Designing a nanobody against a peptidase C39-like protein from Eubacteriales

The target, a peptidase C39-like domain-containing protein, possibly just one domain of it: MTGNSTFEYYNANRDGKNVGDCTVRAISVALDQDWDTTYWGLCWEGYLAADMPSGNPVWGKYLRRKGWRRYLPEYEDMTVQEFAHEHPYGVYLLALDTHIVCVFDGRIVDTWNSGGKTVLYYWMED

The starting nanobody (VHH): QVQLVESGGGLVQSGDSLRLSCTASGRLSDLYYLGWYRQAPGKRRELVADIDDEDDPHYADSVKGRFTISRDNTKDTVYLQMNSLKPEDTAVYYCNAQGSYSNRLYWGKGTQVTVSS

The two are predicted to dock like this:
Amino acid sequence: MTGNSTFEYYNANRDGKNVGDCTVRAISVALDQDWDTTYWGLCWEGYLAADMPSGNPVWGKYLRRKGWRRYLPEYEDMTVQEFAHEHPYGVYLLALDTHIVCVFDGRIVDTWNSGGKTVLYYWMED
Amino acid sequence: QVQLVESGGGLVQSGDSLRLSCTASGRLSDLYYLGWYRQAPGKRRELVADIDDEDDPHYADSVKGRFTISRDNTKDTVYLQMNSLKPEDTAVYYCNAQGSYSNRLYWGKGTQVTVSS
Repeated sequence: MTGNSTFEYYNANRDGKNVGDCTVRAISVALDQDWDTTYWGLCWEGYLAADMPSGNPVWGKYLRRKGWRRYLPEYEDMTVQEFAHEHPYGVYLLALDTHIVCVFDGRIVDTWNSGGKTVLYYWMED
Repeated sequence: QVQLVESGGGLVQSGDSLRLSCTASGRLSDLYYLGWYRQAPGKRRELVADIDDEDDPHYADSVKGRFTISRDNTKDTVYLQMNSLKPEDTAVYYCNAQGSYSNRLYWGKGTQVTVSS
């Protein structure tokens, strides 16, 4: 059970496409910026690093430049739903096994409900 | 396949210094993020310091100014220099690492630091 009131469908993709852009979509929601801005920002960061925009060093550096830092969840096996419930205020980017999702003021904002997935680490503004 | 081994813990007095080391086996060059976490009895695990692949460090407020994180890629080692130690720094200290293309985290077994007053 993912808690129906905590999941908010939103596709930040510029054209509403269902493609492998979860990092761009999640960061766009988290930073309250359009998809294009995030896409080009990550591409520029990747260019500077001579690395893929989807690599952890690239999108991680993009966030660090904006004052975000990486943290571990409060306990082992904390789910996205549990994280959202315990964080009713604030903006967080949660890393899952193969996915990145934004929790915004306690709402899971994404194109599918990942509430049952385990949070491996998360980013927040420092 | 990356193993992390911490060393340098021990019993010291308030005001003393201690240097922790974390040595990685395998391919350190695949690691983007390296950090130190600590857990005191009855408390949550907390960030102490981390450092990225460009040597950009970040510190928890409770240790800023007293602790310094650094890395030496020629020795596949991350260091935590702990100065002006206080009893509240008593904890098991864990080395943590993350790979560049996986969200998987690697953890050491931990090293005990005990600071008596």

The site includes a target helix carrying Asn56, Pro57, Lys61 and Arg64, strands carrying Arg69, Arg70, Tyr121 and Trp123, and loop residues such as Asp51. Initially, the nanobody's acidic CDR2 faces Lys61 and Arg64, while CDR3 runs past Asn56 and Tyr121. Numbering is sequential along each chain, with no antibody scheme, and every change is in the nanobody. All structures and outcomes here come from computer prediction rather than an assay.

The first candidate combines D52Y and H58I in CDR2, and it ranks better than the start. Asp52 gives up salt bridges to the target's Lys61 and Arg64, while the new tyrosine lies across Pro57, Gly60, Lys61, Arg64 and Trp123 and hydrogen-bonds to the Asn56 backbone. Ile58 keeps the histidine's contact with target Arg69 and adds Arg64. Covering the hydrocarbon stems of these basic residues may be worth more than exposed charge pairs, though the credit is shared. This becomes the running best.

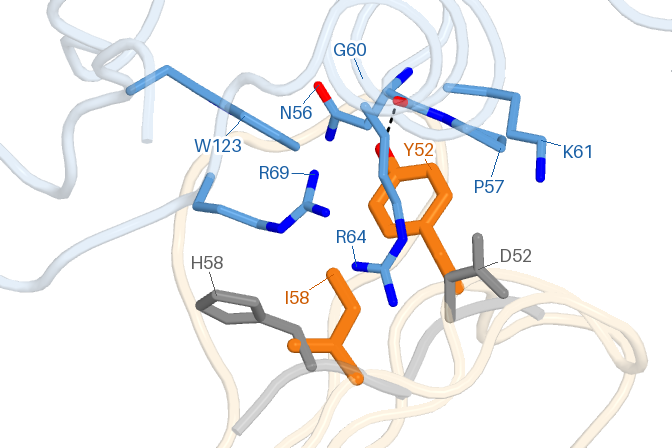
D52Y and H58I near target Pro57, Lys61, Arg64, Arg69 and Trp123, with old side chains gray, new ones orange and target residues blue. Dashes in these pictures mark polar contacts in a single prediction; a bond that most other predictions lack is treated as absent in the text.

Y33D, in CDR1, is predicted to destabilize the complex. Tyr33 rests against target Arg70, and the aspartate forms salt bridges with both Arg70 and Arg64. However, the nanobody's Asp56 loses its hold on Lys61 and Arg64, so the new acid may merely displace an existing one. The running best stays.

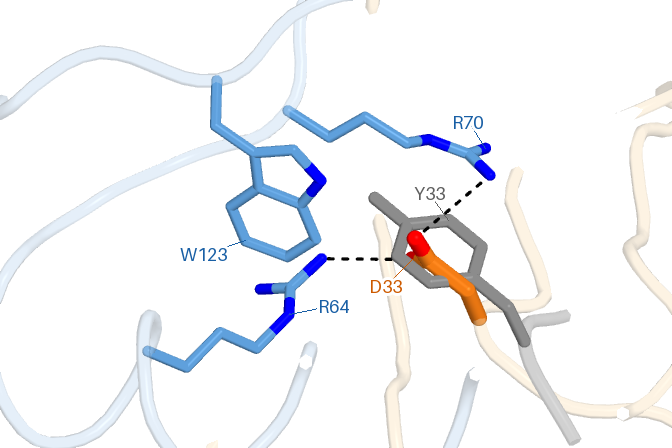
Y33D with target Arg64, Arg70 and Trp123.

Pairing I58W in CDR2 with N103I in CDR3 ranks far worse. Trp58 retains target Arg69 but loses Arg64. Asn103 fits against target Ala95 and Tyr121, hydrogen-bonding to Tyr121 and the Leu96 backbone, whereas isoleucine has no polar group to offer and only meets Leu120. Other CDR3 hydrogen bonds to Asn56 and Tyr121 vanish too. A loosened loop is a plausible cause, but either change could be responsible, and neither is kept.

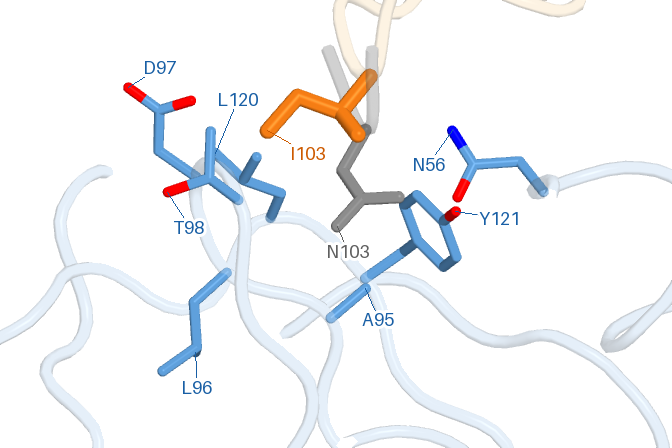
N103I with target Ala95, Leu96, Leu120 and Tyr121.

With G99A in CDR3, the ranking is about the same. Both residues hydrogen-bond to target Asn56 through their backbone, and the added methyl finds no partner. Glycine stays for now.

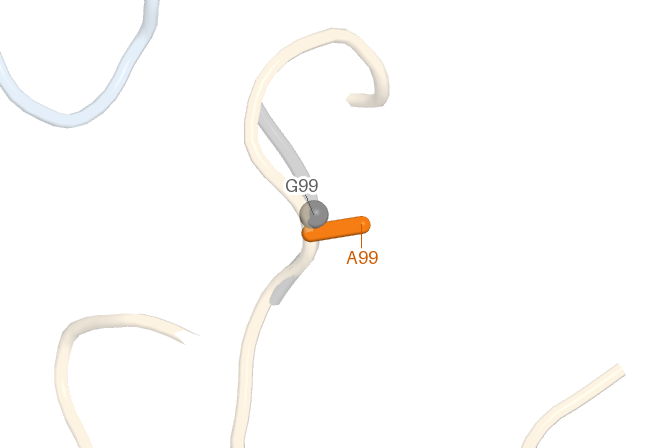
G99A, with no target residue close enough to be drawn.

Y52W together with Q98A also leaves predicted binding about level. Tryptophan covers the same target patch as tyrosine, with its hydrogen bond going to the Pro57 backbone instead of Asn56. In CDR3, Ala98 loses the glutamine's hydrogen bonds to target Arg70 and Tyr121. Either both changes are tolerated or they offset each other, and the running best stands.

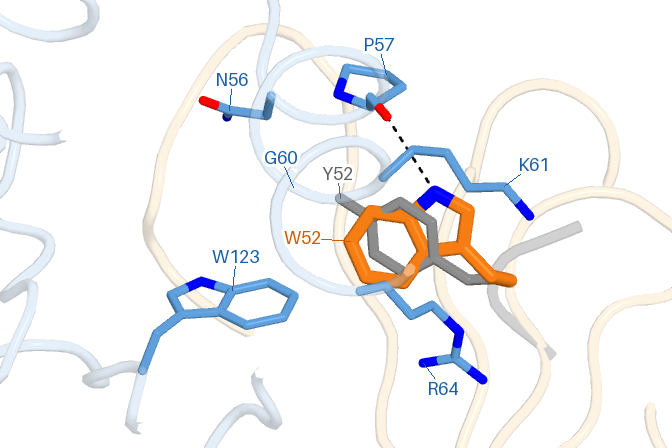
Y52W with target Pro57, Gly60, Lys61, Arg64 and Trp123.

G99K and S100K, side by side in CDR3, are predicted to stabilize the complex. The contacts do not explain why: both positions lose backbone hydrogen bonds to target Asn56, Lys99 hardly reaches it, and Lys100 simply keeps the serine's contact with Pro57. Attraction to nearby target Asp51 is possible, though no salt bridge appears at this stage. Both lysines join the running best.

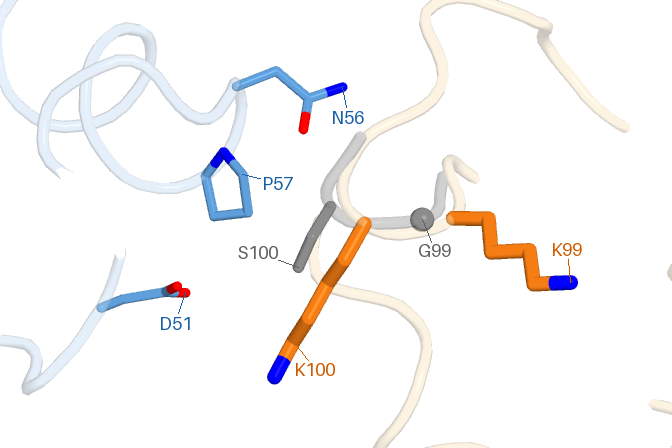
G99K and S100K with target Asp51, Asn56 and Pro57.

Next comes K100L, which ranks worse. Leucine keeps the contact with target Pro57, adds Gly55 and restores backbone hydrogen bonding to Asn56, so a fuller set of contacts is no guarantee of a better design. Lysine stays, and the comparison suggests that its charge is useful here.

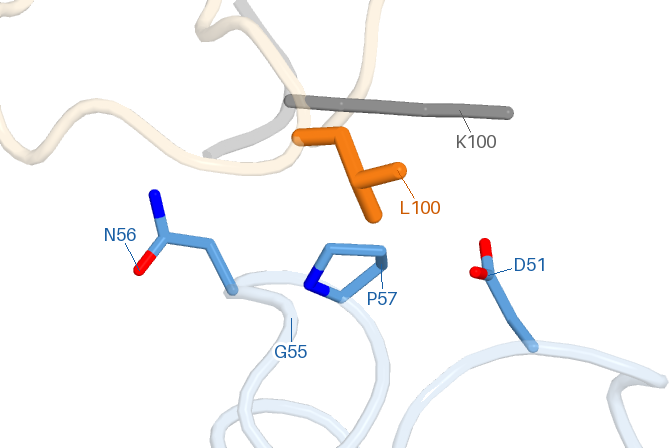
K100L with target Asp51, Gly55, Asn56 and Pro57.

Y33S makes little difference to the ranking. Serine replaces the ring's packing against target Arg70 with a hydrogen bond, and the nanobody's Asp50 switches its salt bridge from Arg64 to Arg70. These gains may offset the missing ring. Tyr33 is retained.

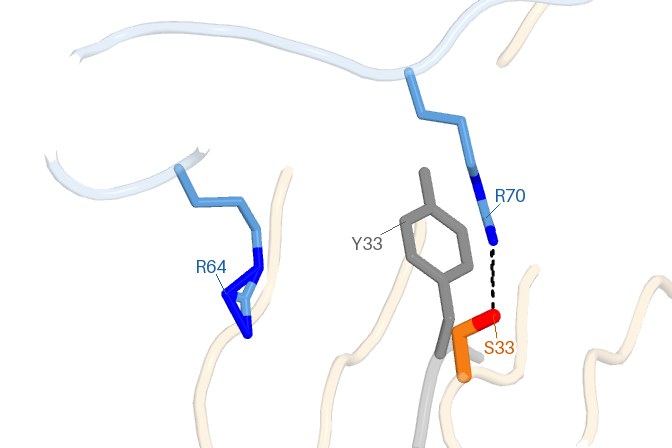
Y33S with target Arg64 and Arg70.

Combining Y32M in CDR1 with Y52D is predicted to impair binding. Met32 still lies against target Asn56 and Pro57 but drops the hydrogen bond to Asn56. Asp52 trades the tyrosine's broad footprint for a salt bridge to target Lys61. That looks like the larger loss, although this candidate cannot separate the two. Both tyrosines stay.

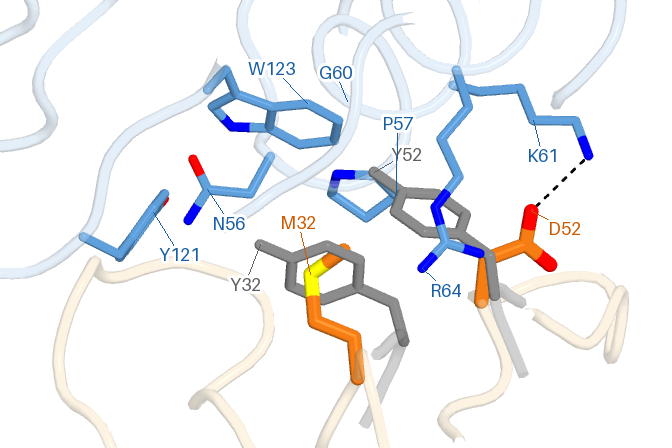
Y32M and Y52D with target Asn56, Pro57, Lys61, Arg64 and Trp123.

The candidate with D50W in CDR2 and K99Y in CDR3 ranks worse. Trp50 leans on target Arg70 at the cost of the salt bridge to Arg64, and nearby Tyr52 loses contact with target Lys61. Tyr99 bonds to target Asn56 only through its backbone, as glycine does. Removing the charges or crowding Tyr52 could account for the result, and the pair is dropped.

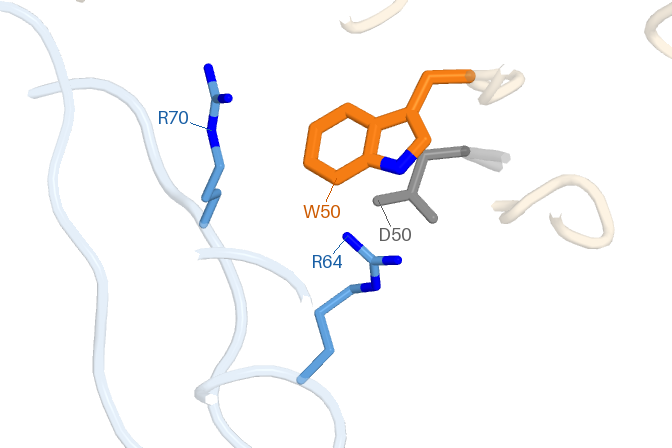
D50W with target Arg64 and Arg70.

Y52I with I58L is predicted to destabilize the complex. Leu58 touches target Arg64 and Arg69 just as isoleucine does, but Ile52 reaches only Arg64 and cannot make the tyrosine's hydrogen bonds. That points to position 52, where being hydrophobic seems insufficient without a large ring. The running best is unchanged.

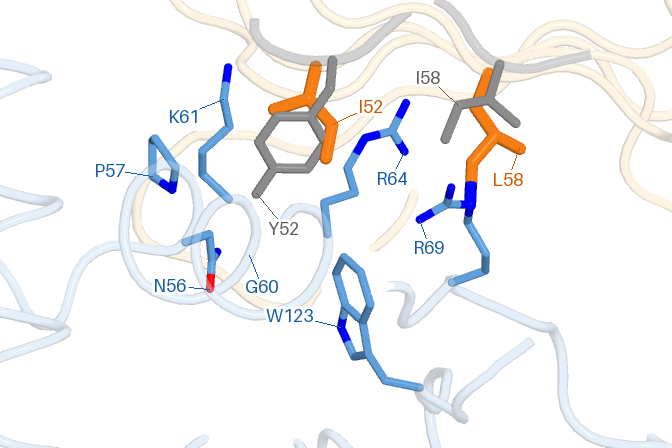
Y52I and I58L with target Pro57, Lys61, Arg64, Arg69 and Trp123.

For L105Q in CDR3, the prediction is essentially neutral. Packing against target Tyr121 gives way to a hydrogen bond with the Leu120 backbone, apparently an even trade. Leucine remains.

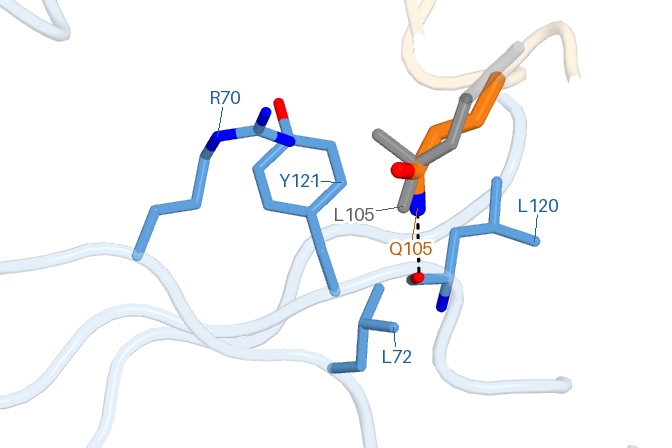
L105Q with target Leu120 and Tyr121.

Y33R plus Y101D ranks worse. Arg33 puts a positive charge beside target Arg70. In CDR3, Tyr101 hydrogen-bonds to target Asp51 and covers Gly55 and Pro57, while the aspartate only grazes Asn56 and brings negative charge toward an acidic loop. Repulsion at either position is plausible, and neither change is carried forward.

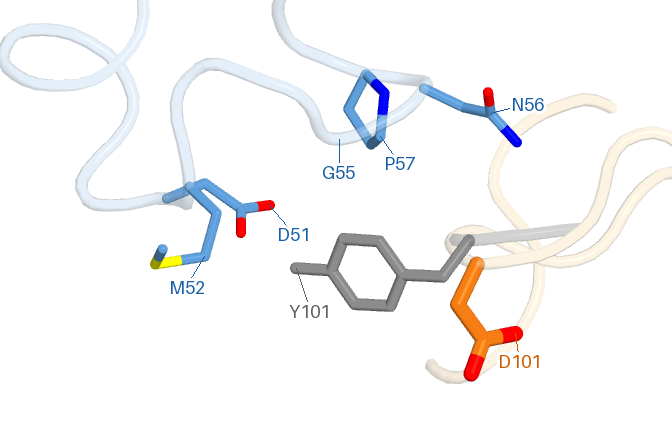
Y101D with target Asp51, Gly55, Asn56 and Pro57.

P57I, which replaces the nanobody's own Pro57 in CDR2, is predicted to improve binding. The proline only brushes target Arg64, and the isoleucine has no lasting target contact, so the effect is probably indirect. Tyr52 shifts from the target's Pro57 and Lys61 toward Arg69 and Arg70, hydrogen-bonding to the Arg70 backbone, and the nanobody's Asp50 swaps Arg64 for Arg70. Removing proline's backbone constraint may let the loop settle differently. This is the new running best.

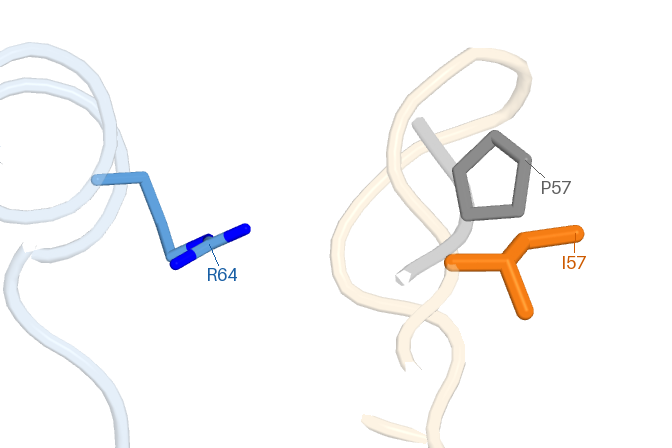
P57I with target Arg64.

On this background, Y52W with I58D ranks worse. Trp52 keeps target Arg64, Arg70 and Trp123 but loses Arg69 and the bond to the Arg70 backbone. Asp58 replaces nonpolar packing with salt bridges to target Arg64 and Arg69, while the nanobody's Asp50 loses its own to Arg70. Extra charge pairs again fail to pay, though tryptophan may also suit the shifted loop less well. Neither is kept.

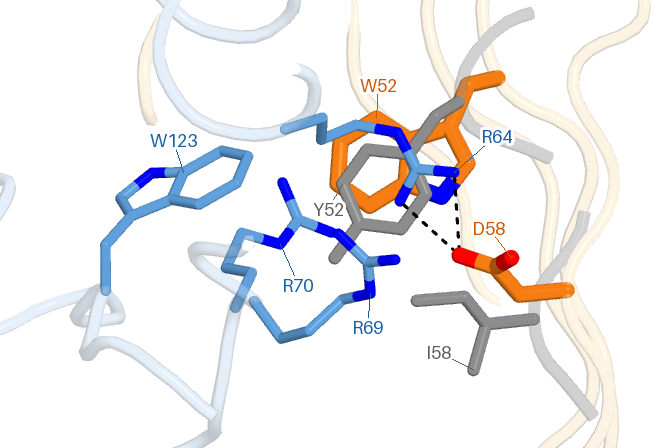
Y52W and I58D with target Arg64, Arg69, Arg70 and Trp123.

Y33T is predicted to impair binding. In the running best, Tyr33 now spans target Asn56, Arg70 and Trp123 and hydrogen-bonds to the Asn56 backbone. Threonine scarcely reaches Arg70, and Tyr52 pulls away from Arg69 and Arg70. Serine is tolerated in the earlier background, so the ring may have become more important since P57I. Tyrosine stays.

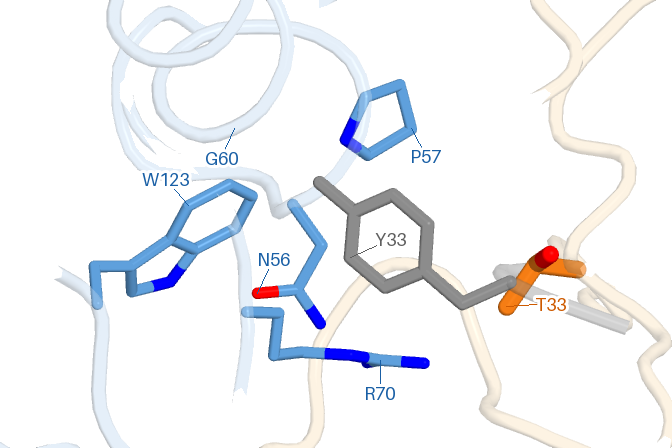
Y33T with target Asn56, Arg70 and Trp123.

The best design overall carries D52Y, P57I, H58I, G99K and S100K. It ranks far better than the start and has a confidently predicted interface, in which Lys100 now forms a salt bridge with target Asp51.

Its sequence is: QVQLVESGGGLVQSGDSLRLSCTASGRLSDLYYLGWYRQAPGKRRELVADIYDEDDIIYADSVKGRFTISRDNTKDTVYLQMNSLKPEDTAVYYCNAQKKYSNRLYWGKGTQVTVSS

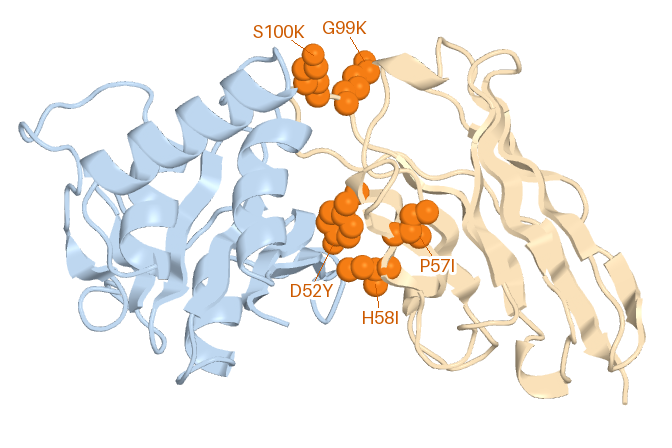
The final complex, with the target pale blue, the nanobody pale orange and side chains that differ from the start as orange spheres.

For this target, the predictions favor covering the patch of Arg64, Arg69, Arg70 and Trp123 with a large aromatic at nanobody position 52, preferably tyrosine, supported by Tyr33 and an aliphatic residue such as isoleucine at 58. Behind them, isoleucine is preferred to proline at 57. The nanobody's Asp50, Asp53 and Asp56 supply partners for the target's Arg70, Lys61 and Arg64, respectively.

In CDR3, they favor lysine at 100 near target Asp51, with backbone hydrogen bonds running along Asn56. Tyr101 and Asn103 look worth preserving, although each is only tested alongside another change. Positions 99 and 105 show some tolerance. The things to avoid are extra acids at 33, 52 or 58, like charges facing target Arg70 or Asp51, and tryptophan at 50 or 58, bearing in mind that most of these warnings come from paired changes.